Shaping a minibinder for a plasmid stabilization protein

The target is a plasmid stabilization protein from Cytophagales. The site is mostly helical, with a hydrophobic patch bordered by charged side chains, many of them acidic.

Target sequence: MKIQSHGSFERDLKKLPDAVLDEIEKIYVAIEEAQSLNDLTYSVRKMEGNKKLKAFRLRLGENSDYRIGFYLEGDTVVLSRILNRKDIYKKFPPKK

Starting minibinder, 88 residues: MEFLYDLLKEVKEFDPDNVRAIVFKLGEFLRQAEKEKDPEERKELLSLLLKAQKEMDARKDPFAHNRIFNFFYDRFRRRLEKAEEAEA

Predicted structure:
């Protein structure tokens, strides 16, 4: 799948520990090699809301406290936020 | 080892449509080199990574203004430098 990112995702990256950054690198490779979200081995949860804009949360590891908030637009994954569990529920998706 | 030679070839041929994977594969091989217990193998892995870095650094904008890929490339450069210092 194709990958794009929001500026907010770029800003979130700057605060992350090295181990989390290592996992994000693996997730980038996994997304690019995948044909669909079903090809991913990570836990992905679809968020309810706008029918046009499909929003999802991905858990970085089985017991990781970190989540990626992203949108799926056709075959393109748009990375929006990378935050811990408490912050991702509060901040993603952004309120209107 | 042979996969790293293939990666170096991809860096030299630099295709903008395929550039996205290069930075993350460099990271994977660096993590492999950091964990390698055989000093001869580790030294060879680091040498090949340094060659790949030199090829990437020779480009004006290796990731076509993509800030995410440049972020991870800068991370790779810093970690490779640290690994080289530990080897010295």
């Amino acid at each position: 799948m194709k990958i794009q990112s929001h500026g907010s995702f770029e800003r979130d990256l700057k605060k992350l520990p090295d181990a989390v950054l290592d996992e994000i690198e693996k997730i980038y490779v996994a997304i690019e090699e995948a044909q669909s979200l079903n090809d991913l081995t990570y836990s992905v949860r679809k968020m309810e809301g706008n029918k046009k804009l499909k929003a999802f949360r991905l858990r970085l590891g089985e017991n990781s406290d970190y989540r990626i908030g992203f949108y799926l637009e056709g075959d393109t994954v748009v990375l929006s936020r990378i935050l811990n569990r408490k912050d991702i529920y509060k901040k993603f998706p952004p309120k209107k | 080892m042979e996969f790293l030679y293939d990666l170096l070839k991809e860096v030299k041929e630099f295709d903008p449509d395929n550039v996205r994977a290069i930075v993350f594969k460099l990271g994977e091989f660096l993590r492999q080199a950091e964990k390698e217990k055989d000093p001869e193998e580790r030294k060879e892995l680091l040498s090949l990574l340094l060659k790949a870095q030199k090829e990437m650094d020779a480009r004006k904008d290796p990731f076509a203004h993509n800030r995410i890929f440049n972020f991870f490339y800068d991370r790779f450069r810093r970690r490779l430098e640290k690994a080289e210092e530990a080897e010295a």

Every structure and every effect on binding described here comes from computation, and none is measured.

The binder begins with helices 2 and 4 against the target. From helix 4, I68, F71 and F72 cover the patch around target F9, L13, L21 and I24, while R67, R75 and R79 pair with nearby acids. Helix 2 supplies R20, F24 and R31. Each step makes one or more replacements in the binder, starting from the running best.

Q: Are R20A, F71W and R79H together predicted to help or hurt?

A: They hurt badly. Beforehand, R20 forms a salt bridge with target E32, R79 forms one with target D22, and F71 rests on target L13, K14 and L21. The variant cannot be placed reliably on the target. Lost charge pairing or the larger ring could be responsible, but their effects cannot be separated.

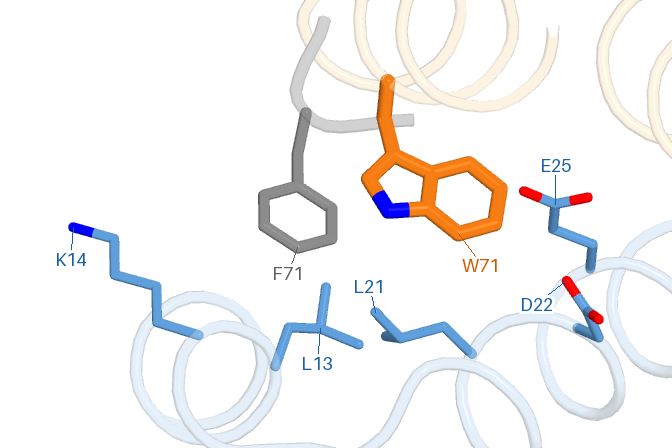
F71W laid onto the earlier pose near target L13, K14 and L21, with the old side chain gray, the new one orange and target residues blue. Dashes in these pictures mark polar contacts in a single prediction; the text follows the consensus of the predictions, so the two can differ.

Q: Would the R31K variant be expected to bind less well than the running best?

A: Yes, less well. Lysine keeps the salt bridges to target D22 and E25 but loses arginine's packing against D22, and binder I68 slips off target E10. Preserving a charge apparently does not guarantee the same fit.

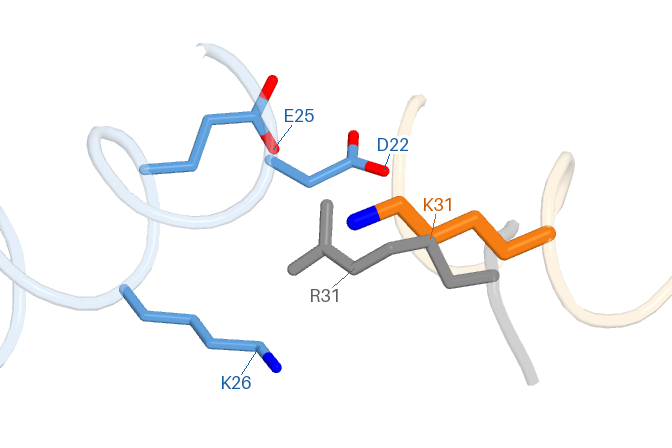
R31K beside target D22, E25 and K26.

Q: Does F24Y make this a weaker binder in the model?

A: Yes, weaker. Phenylalanine lies against target E25, Y28 and V29, whereas tyrosine keeps only V29. Binder I68 also loses target E10, and binder F72 loses target L13. The added hydroxyl may be hard to accommodate on this surface.

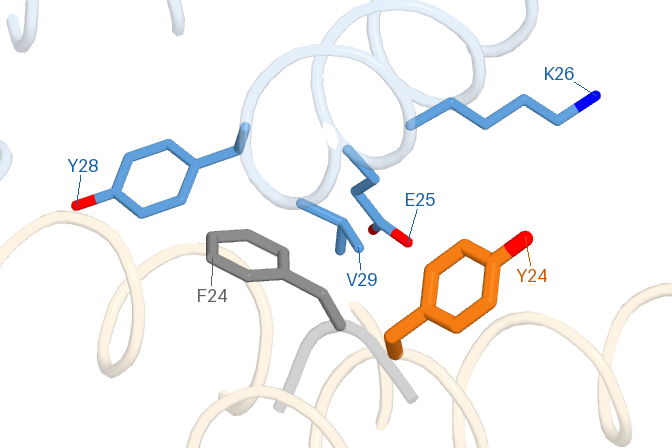
F24Y near target E25, Y28 and V29.

Q: With A21S, is predicted binding tightened or loosened?

A: Seemingly neither. This helix 2 alanine has no steady contact, and serine only grazes target E32. Binder R20 loses its packing and salt bridge with E32 at no evident cost, which suggests that the pairing contributes little. Alanine stays.

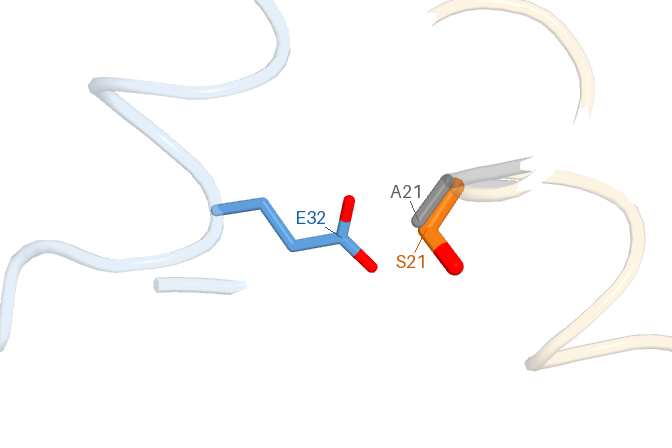
A21S beside target E32.

Q: True or false: relative to the running best, R20K, A21G and F24E would favor binding in the model.

A: False; they would strongly disfavor it, and no dependable pose emerges. F24E puts an acid where a ring lay against target E25, Y28 and V29, which plausibly invites repulsion. Glycine may also loosen helix 2, and lysine may pair differently with target E32, so the blame cannot be assigned.

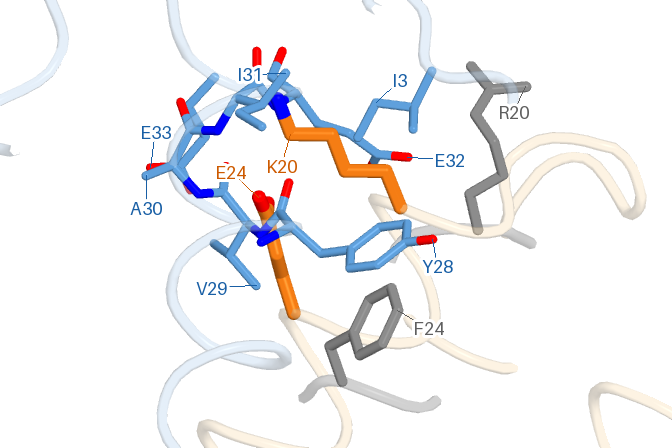
R20K and F24E laid onto the earlier pose near target Y28, V29 and E32.

Q: Does A21R help or hurt computed binding?

A: Neither. Where alanine makes no lasting contact, arginine merely brushes target E32, despite their opposite charges. Binder R20 stops packing on E32, while binder I68 picks up target L13. The replacement is not kept.

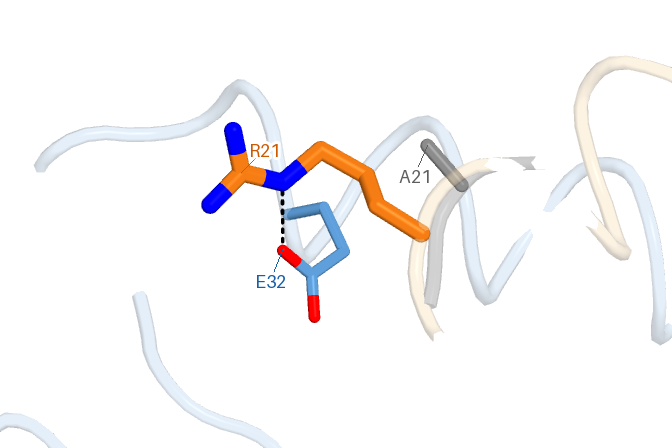
A21R beside target E32.

Q: Would the E28R variant be predicted to bind less well than the running best?

A: Yes, less well. The helix 2 glutamate only skims target V29, and arginine finds no steady partner. So small a change in contacts hardly explains the result, though a positive charge may be unwelcome near target K26.

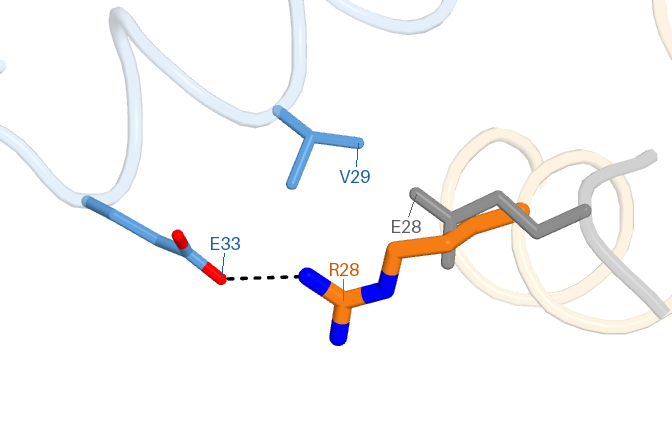
E28R near target V29 and E33.

Q: Do F71M, F72D and R79Y make for a weaker predicted binder?

A: Yes, far weaker, with no trustworthy pose. The original rings cover target L13, L21 and their neighbors, and R79 pairs with target D22. Burying aspartate in a hydrophobic patch is probably costly, although the other replacements may contribute too.

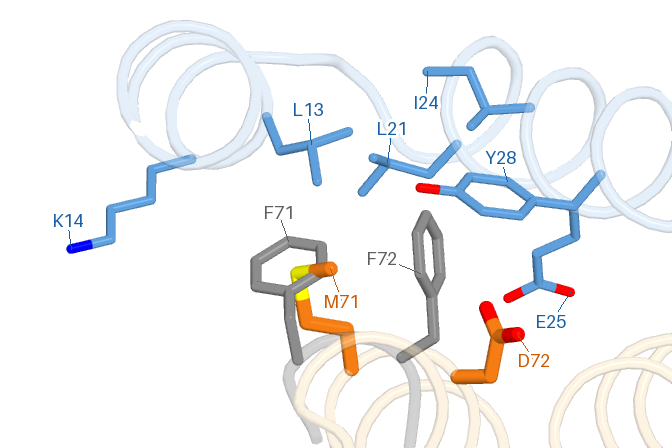
F71M and F72D laid onto the earlier pose near target L13, L21 and I24.

Q: With I68W, is modelled binding tightened or loosened?

A: Greatly loosened, by the look of it. Isoleucine nestles among target S5, F9, E10 and Y28, and with tryptophan the binder has no convincing placement. This replacement acts alone, and the likely explanation is that the indole is too bulky for the space.

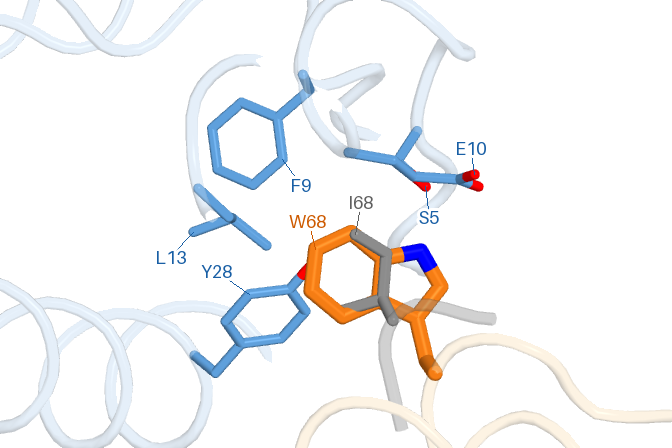
I68W laid onto the earlier pose among target S5, F9, E10 and Y28.

Q: True or false: relative to the running best, R31H is predicted to favor binding.

A: False; it would disfavor it. Arginine packs on target D22 and bridges to D22 and E25, while histidine holds no steady contact. Binder R20 also lets go of target E32. The ring may fit poorly here, offering nothing in return for the lost contacts.

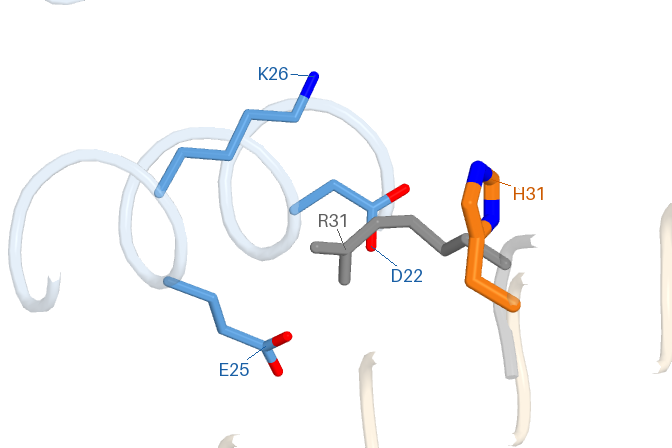
R31H near target D22, E25 and K26.

Q: Do R20S, F24Y and F72Y help or hurt in the prediction?

A: They hurt severely, leaving the binding arrangement uncertain. Serine cannot reproduce the salt bridge to target E32, and F24Y is already unfavorable alone. F72Y adds a hydroxyl to a ring seated on target L13, L21, I24 and E25, where it may lack a hydrogen-bond partner.

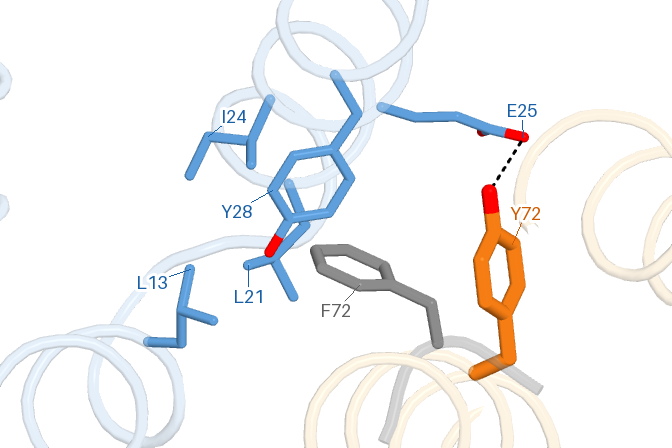
F72Y among target L13, L21, I24 and E25.

Q: Would the E28V variant be expected to bind less well than the running best?

A: No, it would bind better. Glutamate scarcely reaches target V29, but valine packs against target E25 and K26. Charged residues have hydrocarbon stems, and valine probably exploits these while removing a negative charge near E25. Elsewhere, binder I68 trades target S5 for L13, and binder F71 loses target K14. E28V is carried forward in the running best.

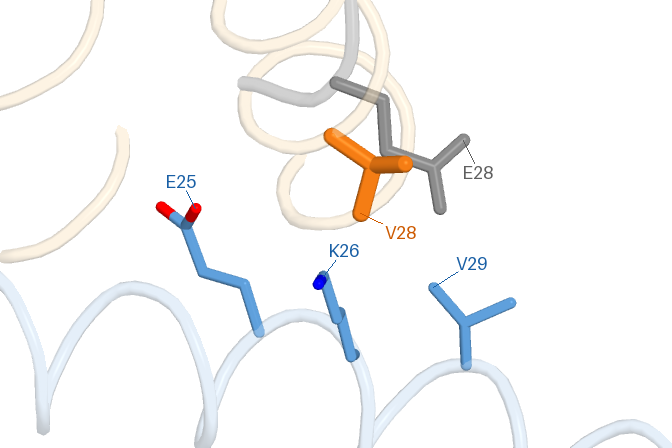
E28V beside target E25, K26 and V29.

Q: Do K12E, R20V and F24M make this a weaker binder in the model?

A: No, a stronger one. R20 by now only grazes target E32, whereas valine packs on target Y28. Methionine keeps phenylalanine's contacts with target E25 and Y28, and position 12, in helix 1, has no steady contact either way. Binder F71 regains target K14 as binder I68 leaves target L13. Better nonpolar packing around Y28 is a reasonable guess, but no replacement is isolated. All three join the running best.

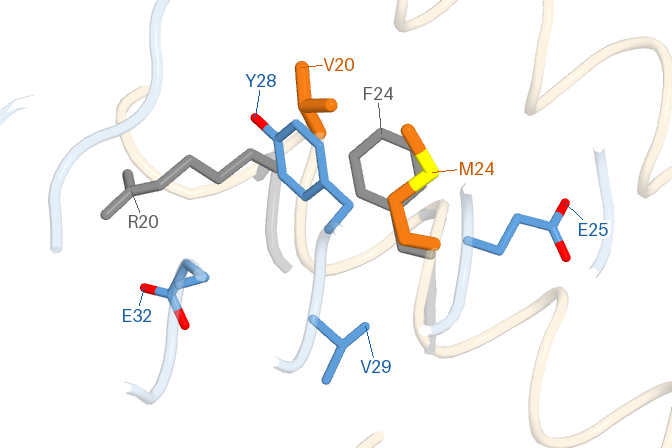
F24M and R20V near target E25, Y28 and E32.

Q: With L7V, R31T and I68L, is predicted binding tightened or loosened?

A: Tightened, by the look of it. Leucine at 68 keeps target F9 and E10 and adds S5, while position 7 in helix 1 stays out of contact. Threonine at 31 gives up the salt bridges to target D22 and E25 and just brushes D22. Meanwhile, binder R79 gains a bridge to target E25, and binder R67 gains one to target E10. These gains may offset the loss, though the credit belongs to the set, which is carried forward whole.

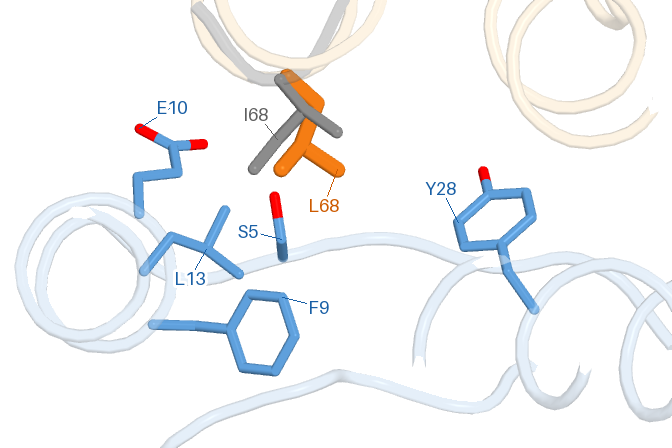
I68L among target S5, F9 and E10.

Q: True or false: relative to the running best, A33Q, A64K and D74G would favor computed binding.

A: False; it would be about the same. These positions lie in helix 2, a loop and helix 4, respectively, and none holds a steady target contact before or after. The running best stays.

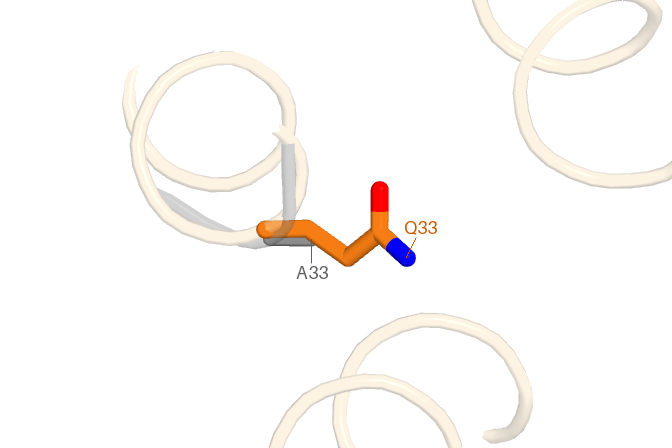
A33Q, with no target residue close enough to be drawn.

Q: Are G27A, F72L and R79F expected to help or hurt?

A: They hurt a great deal. F72 spans target L13, L21, I24 and E25, but leucine only skims E25. Phenylalanine at 79 exchanges salt bridges with target D22 and E25 for packing on D18, and binder R67 loses target E10. In helix 2, A27 settles against target E25 and K25 bridges to target E32, but this seems too little to repay the losses along helix 4.

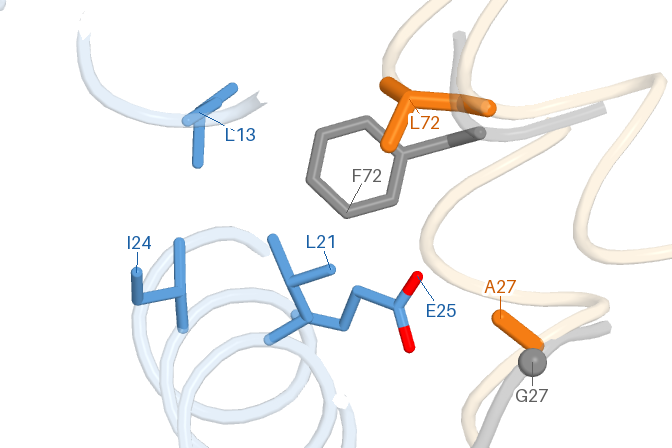
F72L and G27A near target L13, L21, I24 and E25.

Q: Would a variant with A21G, G27A and V28R be predicted to bind less well than the running best?

A: Yes, less well. A21 by now packs on target E32, while glycine only brushes it and target Y28. Position 27 grazes target E25 either way. Arginine at 28 leaves target E25 and K26 for V29, which binder M24 also gains and binder K25 loses. Binder F72 comes off target I24. The result echoes E28R, though glycine's poor helix propensity could also matter.

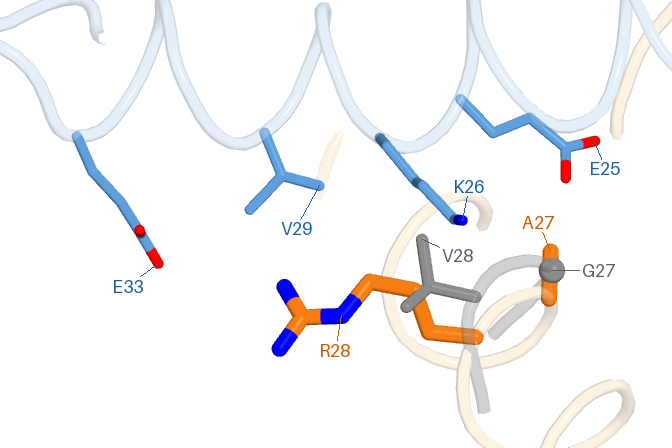
V28R and G27A near target E25, K26 and V29.

Q: Do V20Y, T31H and F71M weaken modelled binding?

A: Yes, by a wide margin. Tyrosine keeps valine's contact with target Y28, and histidine lightly touches target K26 as well as D22. Methionine holds target L13 and L21 but loses K14. Binder L68 also loses target S5 and F9, and binder F72 loses target I24, suggesting that the combination seats helix 4 less snugly.

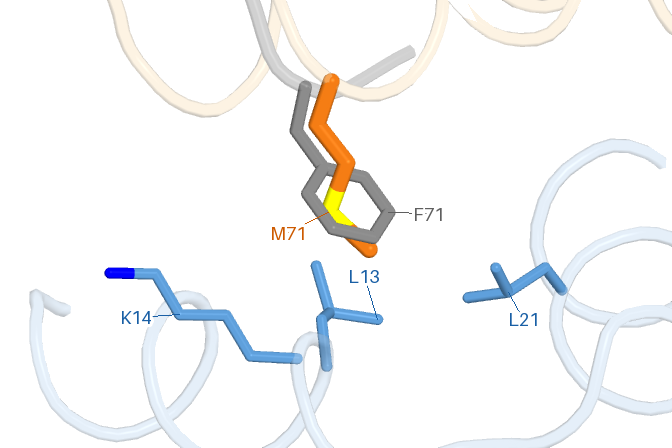
F71M beside target L13, K14 and L21.

Q: With V20I, V28L and R67K, is predicted binding tightened or loosened?

A: Seemingly neither. Isoleucine still meets target Y28, and leucine still meets target E25 and K26, so slightly larger aliphatic groups appear to fit. Lysine packs on target E10 without arginine's salt bridge, but also avoids the like charge of target R11. Binder A21 gains target Y28, while binder L68 loses target S5 and E10. The changes may cancel, and none is kept.

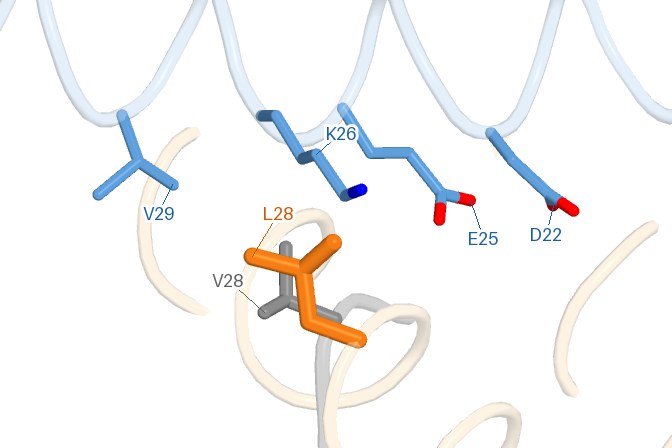
V28L near target E25, K26 and V29.

The best design overall carries L7V, K12E, R20V, F24M, E28V, R31T and I68L. It has a confidently modelled interface and is predicted to bind far better than the start.

Final sequence: MEFLYDVLKEVEEFDPDNVVAIVMKLGVFLTQAEKEKDPEERKELLSLLLKAQKEMDARKDPFAHNRLFNFFYDRFRRRLEKAEEAEA

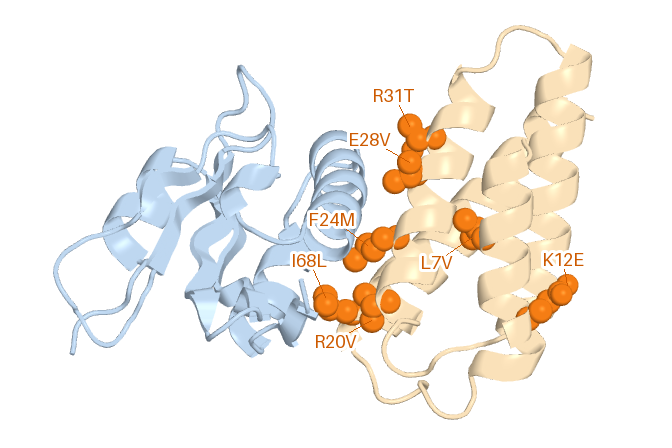
The final complex, with the target pale blue, the binder pale orange and side chains that differ from the start as orange spheres.

For this target, the predictions favor a hydrophobic center on binder helix 4, with leucine at 68 against target F9 and phenylalanines at 71 and 72 over target L13 and L21. Every step that changes either ring fares far worse, though always alongside other replacements. At the rim, the best design keeps arginines at 75 and 79 for the acidic cluster of target D18, D22 and E25, and a positive residue at 67 near target E10. Position 75 is never varied.

On helix 2, the predictions favor modest nonpolar side chains: valine at 20 and methionine at 24 against target Y28, and, most clearly, valine at 28 against target E25 and K26. Position 31 takes arginine, or threonine in combination, while lysine and histidine fare worse. They argue against tryptophan at 68, tyrosine at 24 and charge at 28, and, less directly, against an acid at 24 or a polar group at 72.